User: The target is a four helix bundle protein from Bacteroidaceae.

Target sequence: MALTEELPIYRATYRLLNMLIRATQDFPRFYRYSLGTRMVDICLDMSMLLYKANSSYEKVELIREFLAKFGMLQMLLRVCAEQQVIDTKKVTVFALEMEKIGKQSTGWKQYNEKGQAKNGIKQ

Starting minibinder: MTKEELKKLIKKLQKEFLEQYFDLQDSPGSDPEERKKKLKNLRKIKKKLFKTYKELGEDDDDFDLFV

Backbone model:
Amino acid sequence: MALTEELPIYRATYRLLNMLIRATQDFPRFYRYSLGTRMVDICLDMSMLLYKANSSYEKVELIREFLAKFGMLQMLLRVCAEQQVIDTKKVTVFALEMEKIGKQSTGWKQYNEKGQAKNGIKQ
Amino acid sequence: MTKEELKKLIKKLQKEFLEQYFDLQDSPGSDPEERKKKLKNLRKIKKKLFKTYKELGEDDDDFDLFV
């Protein structure tokens, strides 16, 4: 079993977490604790779900929880763009990293769903 | 391209990338092939954006073009 910290999706999530922490320092005060802190907390939850999934035999539900959290984070990024909390360049940098996470999580989900389908067919 | 033209192109590509990225979030779409085509186009914009940033040559710690 590979260490969680060695997984590409964990590395991308960890990088995103650091980017969010740095960006929230520049958020307008009105948004810093209501929006910025929530985004950081969601990304922390995503990291915890990766640790749980890496040590679990049945990963599909944990992957679904990760994707739900990721979807909320993507929605909050869109809110940041619409409210002009961060400029377009920074929104783009976040979206680029999130696109990478989305690609990796889709592959991860599909791999684990194939394992479930095989088991269902045999039974 | 001049430095000013590259900066204008970067801004255009950023907007195009974000519009298509958020469009993917608005269409949870059940058609995997259509989603795959949209993701392919998004990646094409991403590659052009990275290439254009590289050509501009400005150092920017907030934007990691090699990842």

Advisor: All structures here are computed, and the effects on binding are predictions that no experiment has tested.

User: What does Phe17Ile/Arg43Gly/Val67Asn do to the binder?

Advisor: This candidate is expected to be a much weaker binder. Originally, Phe17 in helix 1 rests against target Ala95 and Leu96, Arg43 in helix 2 sits near the like-charged target Lys103, and Val67 in the tail loop touches target Arg15. The variant cannot be placed reliably on the target, and the three effects cannot be separated.

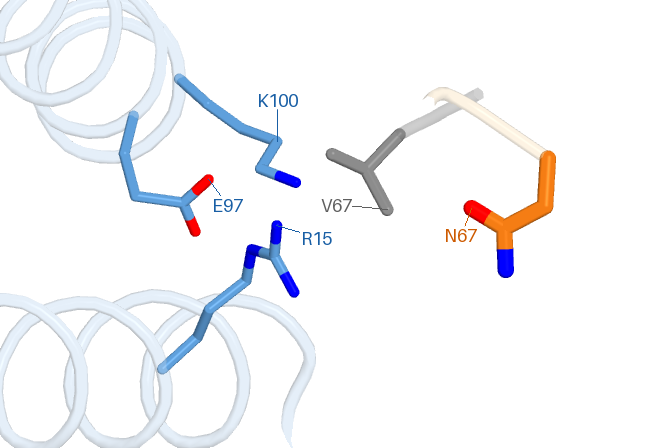
Val67Asn overlaid on the earlier pose, with the old side chain gray, the new one orange, and target Arg15, Glu97 and Lys100 blue. The close-ups each come from a single predicted structure, whose polar contacts are dashed; the text counts only contacts that most of the models share.

User: What about Leu18Arg/Tyr21Ile/Phe63Leu?

Advisor: The combination is predicted to be severely damaging, with no dependable bound structure. In the starting binder, Leu18 in helix 1 lies against target Val91 and Thr92. Nearby Tyr21 hydrogen-bonds to target Gln74 and covers Ala95 and Glu99, while Phe63 in the tail meets target Val93. Burying a charge or losing the tyrosine's ring and hydroxyl could each be costly.

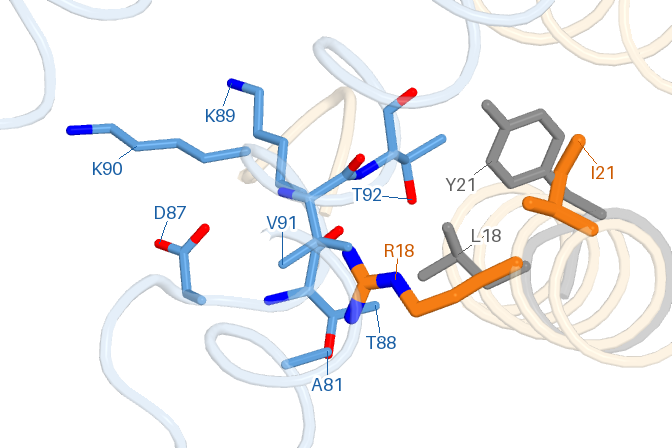
Tyr21Ile and Leu18Arg overlaid on the earlier pose, near target Ala81, Val91 and Thr92.

User: How does Gln25Asn/Tyr53Arg/Phe63Ala fare?

Advisor: It is expected to be a weaker binder. The shorter Asn25 in helix 1 hardly reaches target Gln74, and Ala63 gives up the contact with target Val93. Tyr53 in helix 2 only grazes target Lys89, and its replacement finds no lasting partner. Binder Gln14 and Asp60 also lose Lys89, although Phe66 gains target Arg22. Reduced packing is a plausible cause.

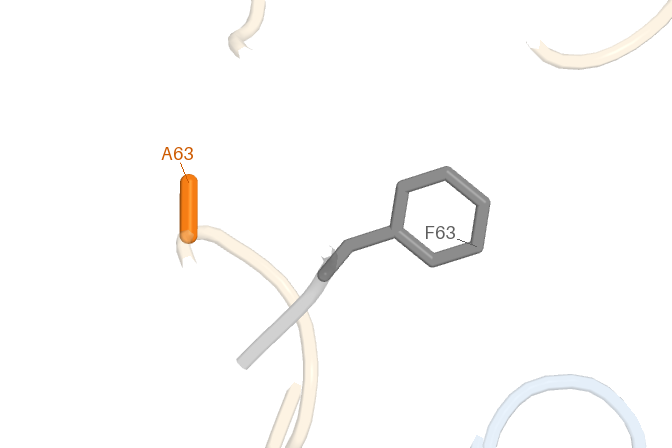
Phe63Ala, with the old binder overlaid on the new pose and no target residue near enough to draw.

User: And Val67Tyr alone?

Advisor: It is predicted to be tolerated, with no real change. Valine rests on target Arg15, whereas tyrosine only brushes it, suggesting that this terminal contact matters little. The starting sequence remains the best design so far.

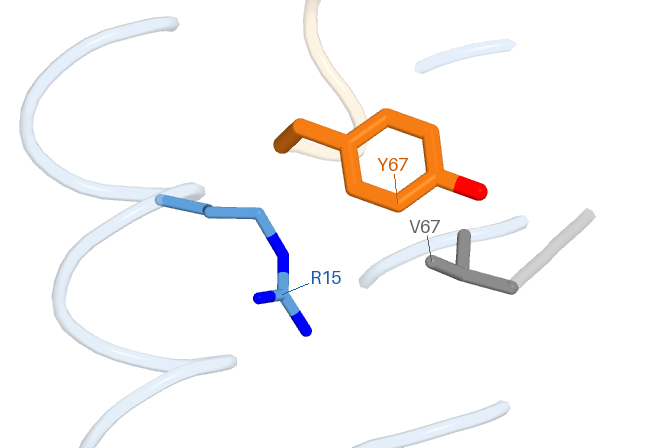
Val67Tyr beside target Arg15, with the old binder overlaid on the new pose.

User: What happens with Phe17Met/Leu18Asn?

Advisor: A much weaker binder is expected, and no credible complex emerges. These neighbors normally cover target Val91, Thr92, Ala95 and Leu96. A flexible methionine and a polar asparagine may suit that largely hydrophobic patch poorly, though either could be responsible.

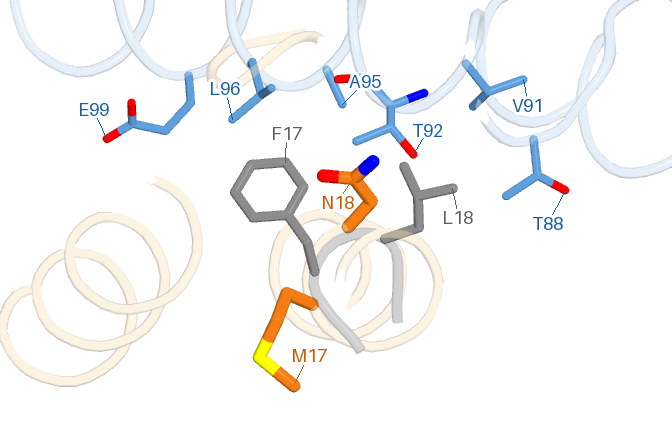
Phe17Met/Leu18Asn overlaid on the earlier pose, facing target Val91, Thr92, Ala95 and Leu96.

User: What does Phe17Ile do by itself?

Advisor: It is predicted to be severely damaging. This mutation alone leaves the binder without a reliable placement, so it could account for the first candidate's result. Isoleucine is hydrophobic too, but its short, branched shape probably cannot replace a flat ring over target Ala95 and Leu96.

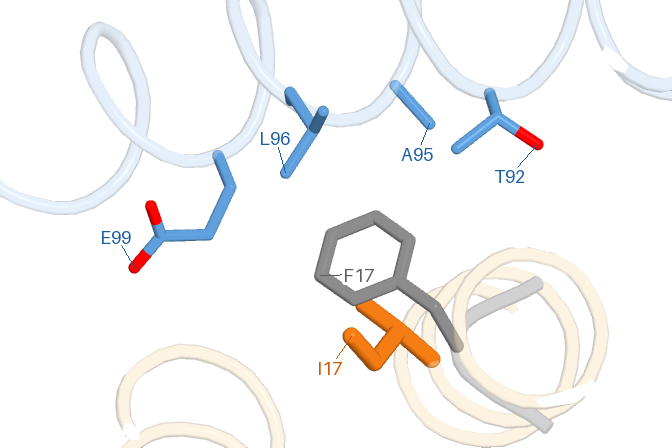
Phe17Ile overlaid on the earlier pose, with target Thr92, Ala95, Leu96 and Glu99.

User: How about Gln25Thr?

Advisor: Predicted binding is essentially unchanged. Threonine keeps the contact with target Gln74, so a smaller polar residue can apparently serve here. Binder Phe22 gains contact with target Val91, and binder Asp62 with target Lys89, without net benefit. The mutation is not kept.

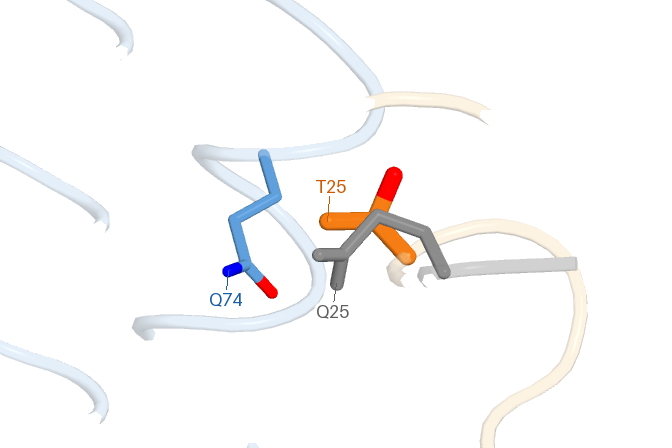
Gln25Thr beside target Gln74.

User: What is the effect of Asp62Ser?

Advisor: It is predicted to be tolerated but brings no gain, and is left behind. This tail position trades a salt bridge with target Lys90 for contact with target Lys89, which binder Gln14 releases. The salt bridge seems dispensable, perhaps because water competes for both charges.

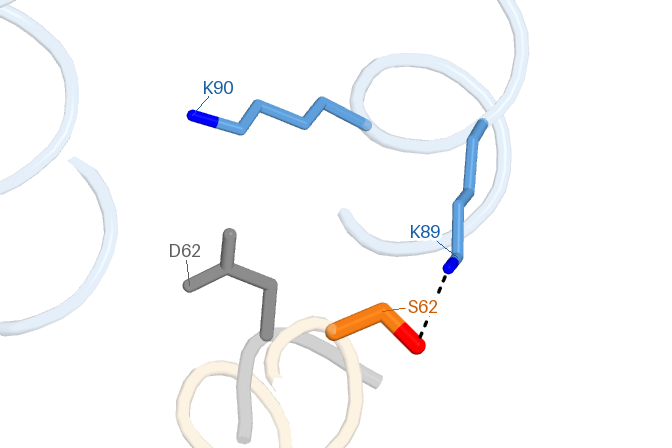
Asp62Ser with target Lys89 and Lys90.

User: And Asp62Thr?

Advisor: This candidate is also expected to bind about as well as the start, and is not adopted. The salt bridge disappears again, and threonine just skims target Lys89, which binder Gln14 loses. Binder Phe17, Phe22 and Leu65 gain contacts with target Glu99, Arg78 and Val93, respectively, possibly compensating.

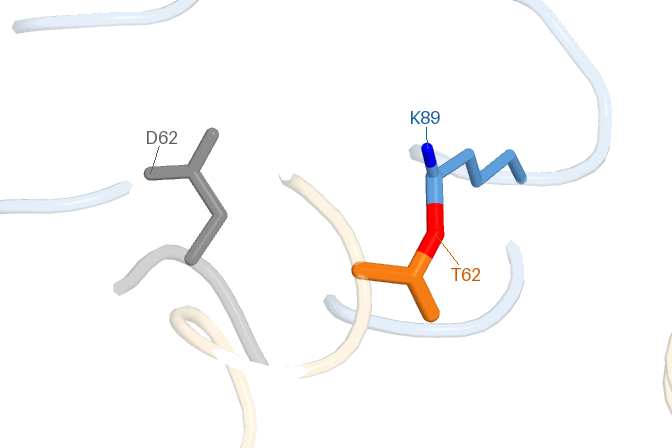
Asp62Thr near target Lys89, with the old binder overlaid on the new pose.

User: What comes of Leu18Val/Asp60Pro?

Advisor: The pair is predicted to be advantageous and gives the best design so far. Val18 retains target Val91 and Thr92, while binder Phe22 gains contact with Val91 and a backbone hydrogen bond to target Arg78. Pro60 in the tail gives up the salt bridge to target Lys89 without a steady replacement, and binder Gln14 loses Lys89 too. Valine may let helix 1 settle closer, or proline may stiffen the tail. Both carry forward.

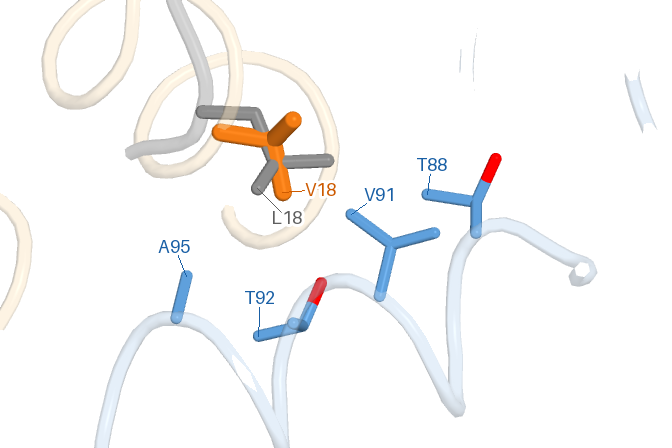
Leu18Val among target Thr88, Val91, Thr92 and Ala95.

User: On that background, what does Phe22Tyr/Val67Pro do?

Advisor: It is expected to give a far weaker binder, with no trustworthy bound arrangement. Phe22 in helix 1 nestles among target Leu77, Arg78, Ala81 and Val91, while binder Val67 now has no stable partner. An added hydroxyl may crowd that mostly nonpolar site, but an effect of the proline cannot be excluded.

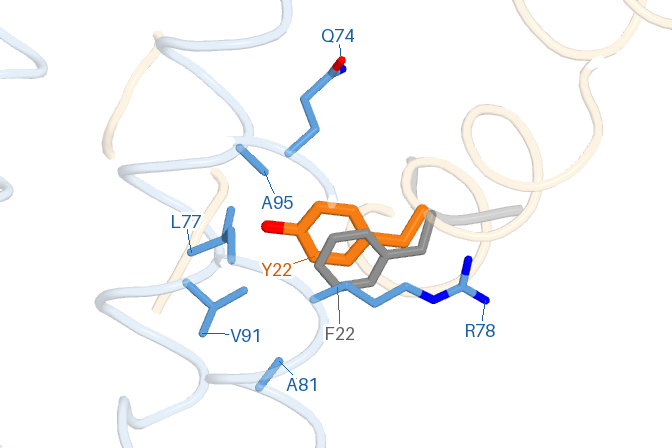
Phe22Tyr overlaid on the earlier pose, among target Leu77, Arg78, Ala81 and Val91.

User: What about Phe50Leu?

Advisor: This candidate is expected to be a stronger binder and becomes the best design so far. Leucine in helix 2 keeps phenylalanine's contact with target Leu96, and binder Leu49 and Pro60 now reach that residue too. Binder Lys46 adds packing against target Glu99, although Phe22 loses target Ala81. The smaller side chain probably lets its neighbors close around Leu96.

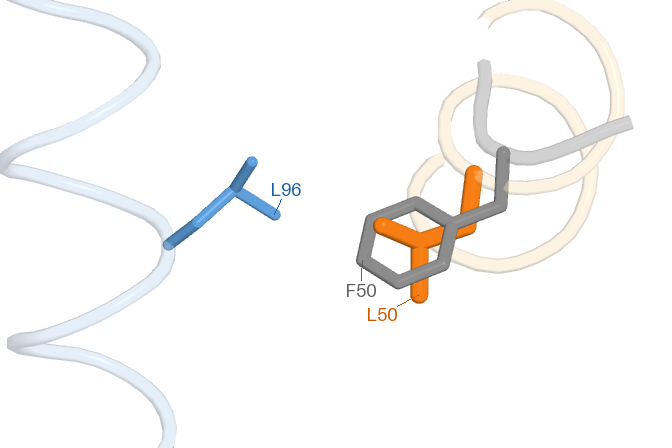
Phe50Leu against target Leu96.

User: How does Leu49Gln/Pro60Leu/Asp61Met compare?

Advisor: It is predicted to be highly damaging, leaving the binding position unresolved. Beforehand, binder Leu49 and Pro60 touch target Leu96, and Pro60 and Asp61 make backbone hydrogen bonds to target Arg15. Asp61 also pairs with target Lys100, despite the nearby negative target Glu97. A more polar helix 2, a looser tail and a lost salt bridge could all contribute.

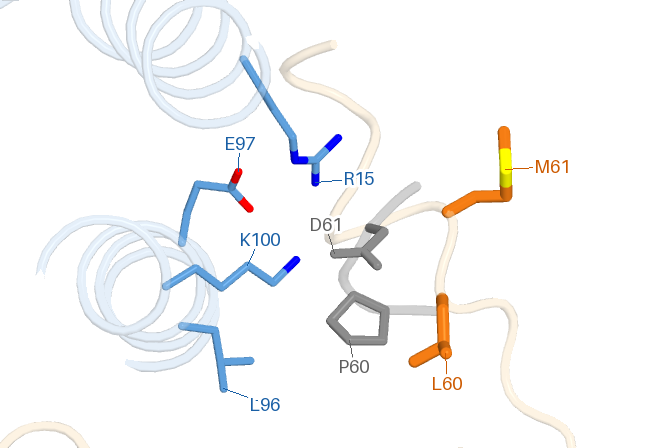
Asp61Met and Pro60Leu overlaid on the earlier pose, with target Arg15, Leu96, Glu97 and Lys100.

User: And Phe17Tyr/Asp26Gln/Phe63Met?

Advisor: Together these are predicted to be advantageous, and all enter the best design so far. Tyr17 preserves the ring over target Ala95 and Leu96 and adds a hydrogen bond to target Glu99. Gln26 in helix 1 replaces a salt bridge to target Arg78 with a hydrogen bond and packing. Phe63 by now lies on target Met19 and Arg22, whereas Met63 only grazes the target.

Elsewhere, binder Phe22, Asp61 and Leu65 gain target Met98, Arg15 and Lys89, respectively, while Phe66 loses target Val93 and Val67 loses target Arg22. The tyrosine's hydrogen bond is an appealing explanation, but no candidate isolates it.

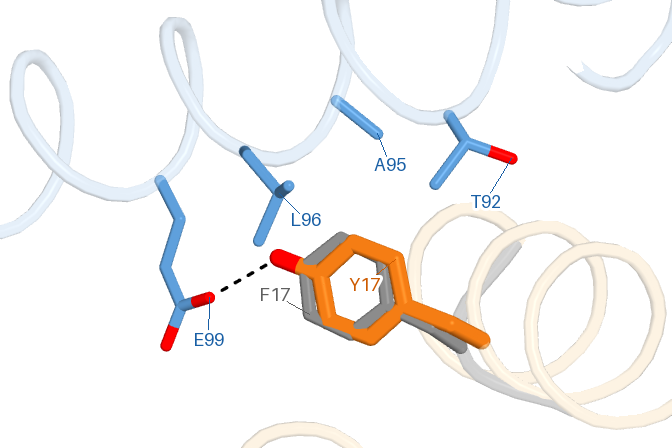
Phe17Tyr with target Thr92, Ala95, Leu96 and Glu99.

User: What does Gln14Trp/Asp62Pro/Leu65Glu do?

Advisor: A far weaker binder is expected, with no convincing fit to the target. Before the change, Gln14 in helix 1 touches target Thr92, Asp62 brushes target Arg15, and Leu65 in the tail lies across target Lys89, Lys90 and Val93. Tryptophan might crowd the interface, proline might distort the tail, and glutamate might sacrifice hydrophobic contact despite the nearby lysines.

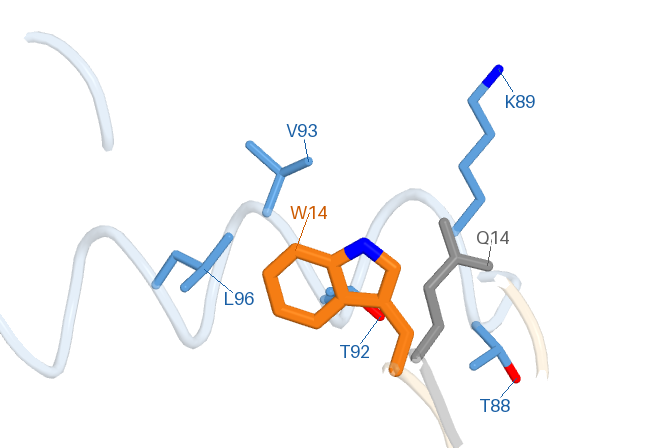
Gln14Trp overlaid on the earlier pose, near target Lys89, Thr92 and Val93.

User: How does Gln26Gly/Asp61Tyr/Met63Leu fare?

Advisor: It is predicted to be damaging. Gly26 nearly loses target Arg78, and Tyr61 exchanges salt bridges with target Arg15 and Lys100 for contact with Leu96. Binder Leu49 and Pro60 lose that leucine, and Pro60 also loses its hydrogen bond to Arg15. Leu63 gains target Met19 and Arg22, and binder Phe66 gains target Val93 and Phe94, but these apparently do not offset the losses.

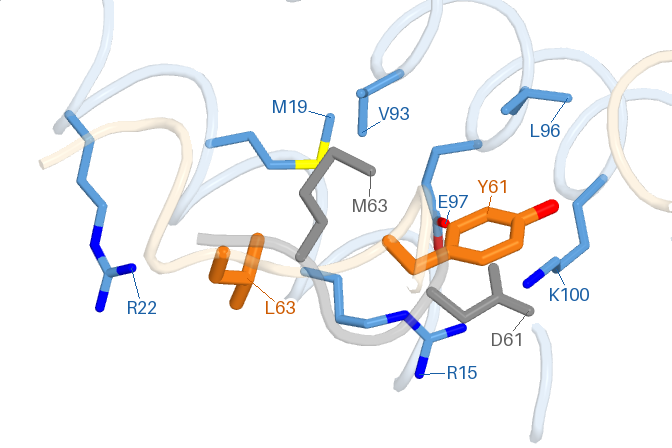
Asp61Tyr and Met63Leu with target Arg15, Met19, Arg22, Leu96 and Lys100.

User: Which design is best overall?

Advisor: The one carrying Phe17Tyr/Leu18Val/Asp26Gln/Phe50Leu/Asp60Pro/Phe63Met. It is expected to be a much stronger binder than the start, and its interface is modeled with confidence.

Final sequence: MTKEELKKLIKKLQKEYVEQYFDLQQSPGSDPEERKKKLKNLRKIKKKLLKTYKELGEDPDDMDLFV

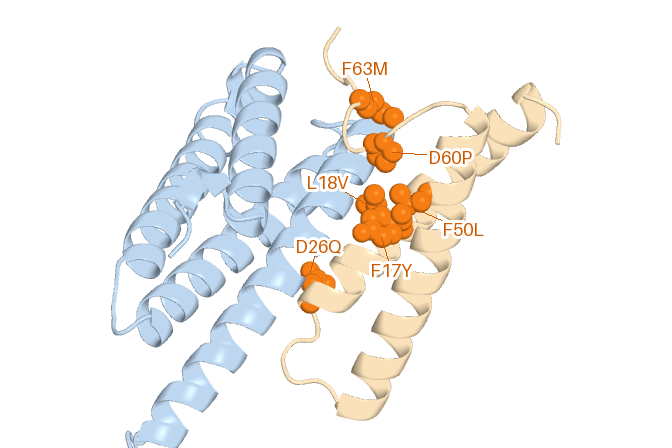
The final complex, with the target pale blue, the binder pale orange and side chains that differ from the start as orange spheres.

User: What does this target want from a binder?

Advisor: The predictions favor an aromatic face on binder helix 1. Position 17 suits phenylalanine or tyrosine over target Ala95 and Leu96, with tyrosine also hydrogen-bonding to Glu99. Binder Tyr21 spans target Gln74, Ala95, Met98 and Glu99, and Phe22 sits among target Leu77, Arg78, Val91 and Met98. Beside these rings, the favored design has a compact hydrophobic residue at 18 and polar side chains at 25 and 26 that reach target Gln74 and Arg78.

On helix 2, leucine is favored over phenylalanine at 50, with Leu49 against target Leu96 and Lys46 paired with target Glu99. In the tail, Pro60 also meets Leu96, Asp61 pairs with target Arg15 and Lys100, Asp64 pairs with target Arg22, and Leu65 and Phe66 supply hydrophobic contact. Tail contacts shift between models, and the single mutations at 62 and 67 make little predicted difference.

The clearest thing to avoid is isoleucine at binder position 17. The predictions also disfavor polar or charged residues at 18, 49 and 65, replacing Tyr21, Phe22 or Asp61, tryptophan at 14 and glycine at 26, though these warnings rest only on combined mutations.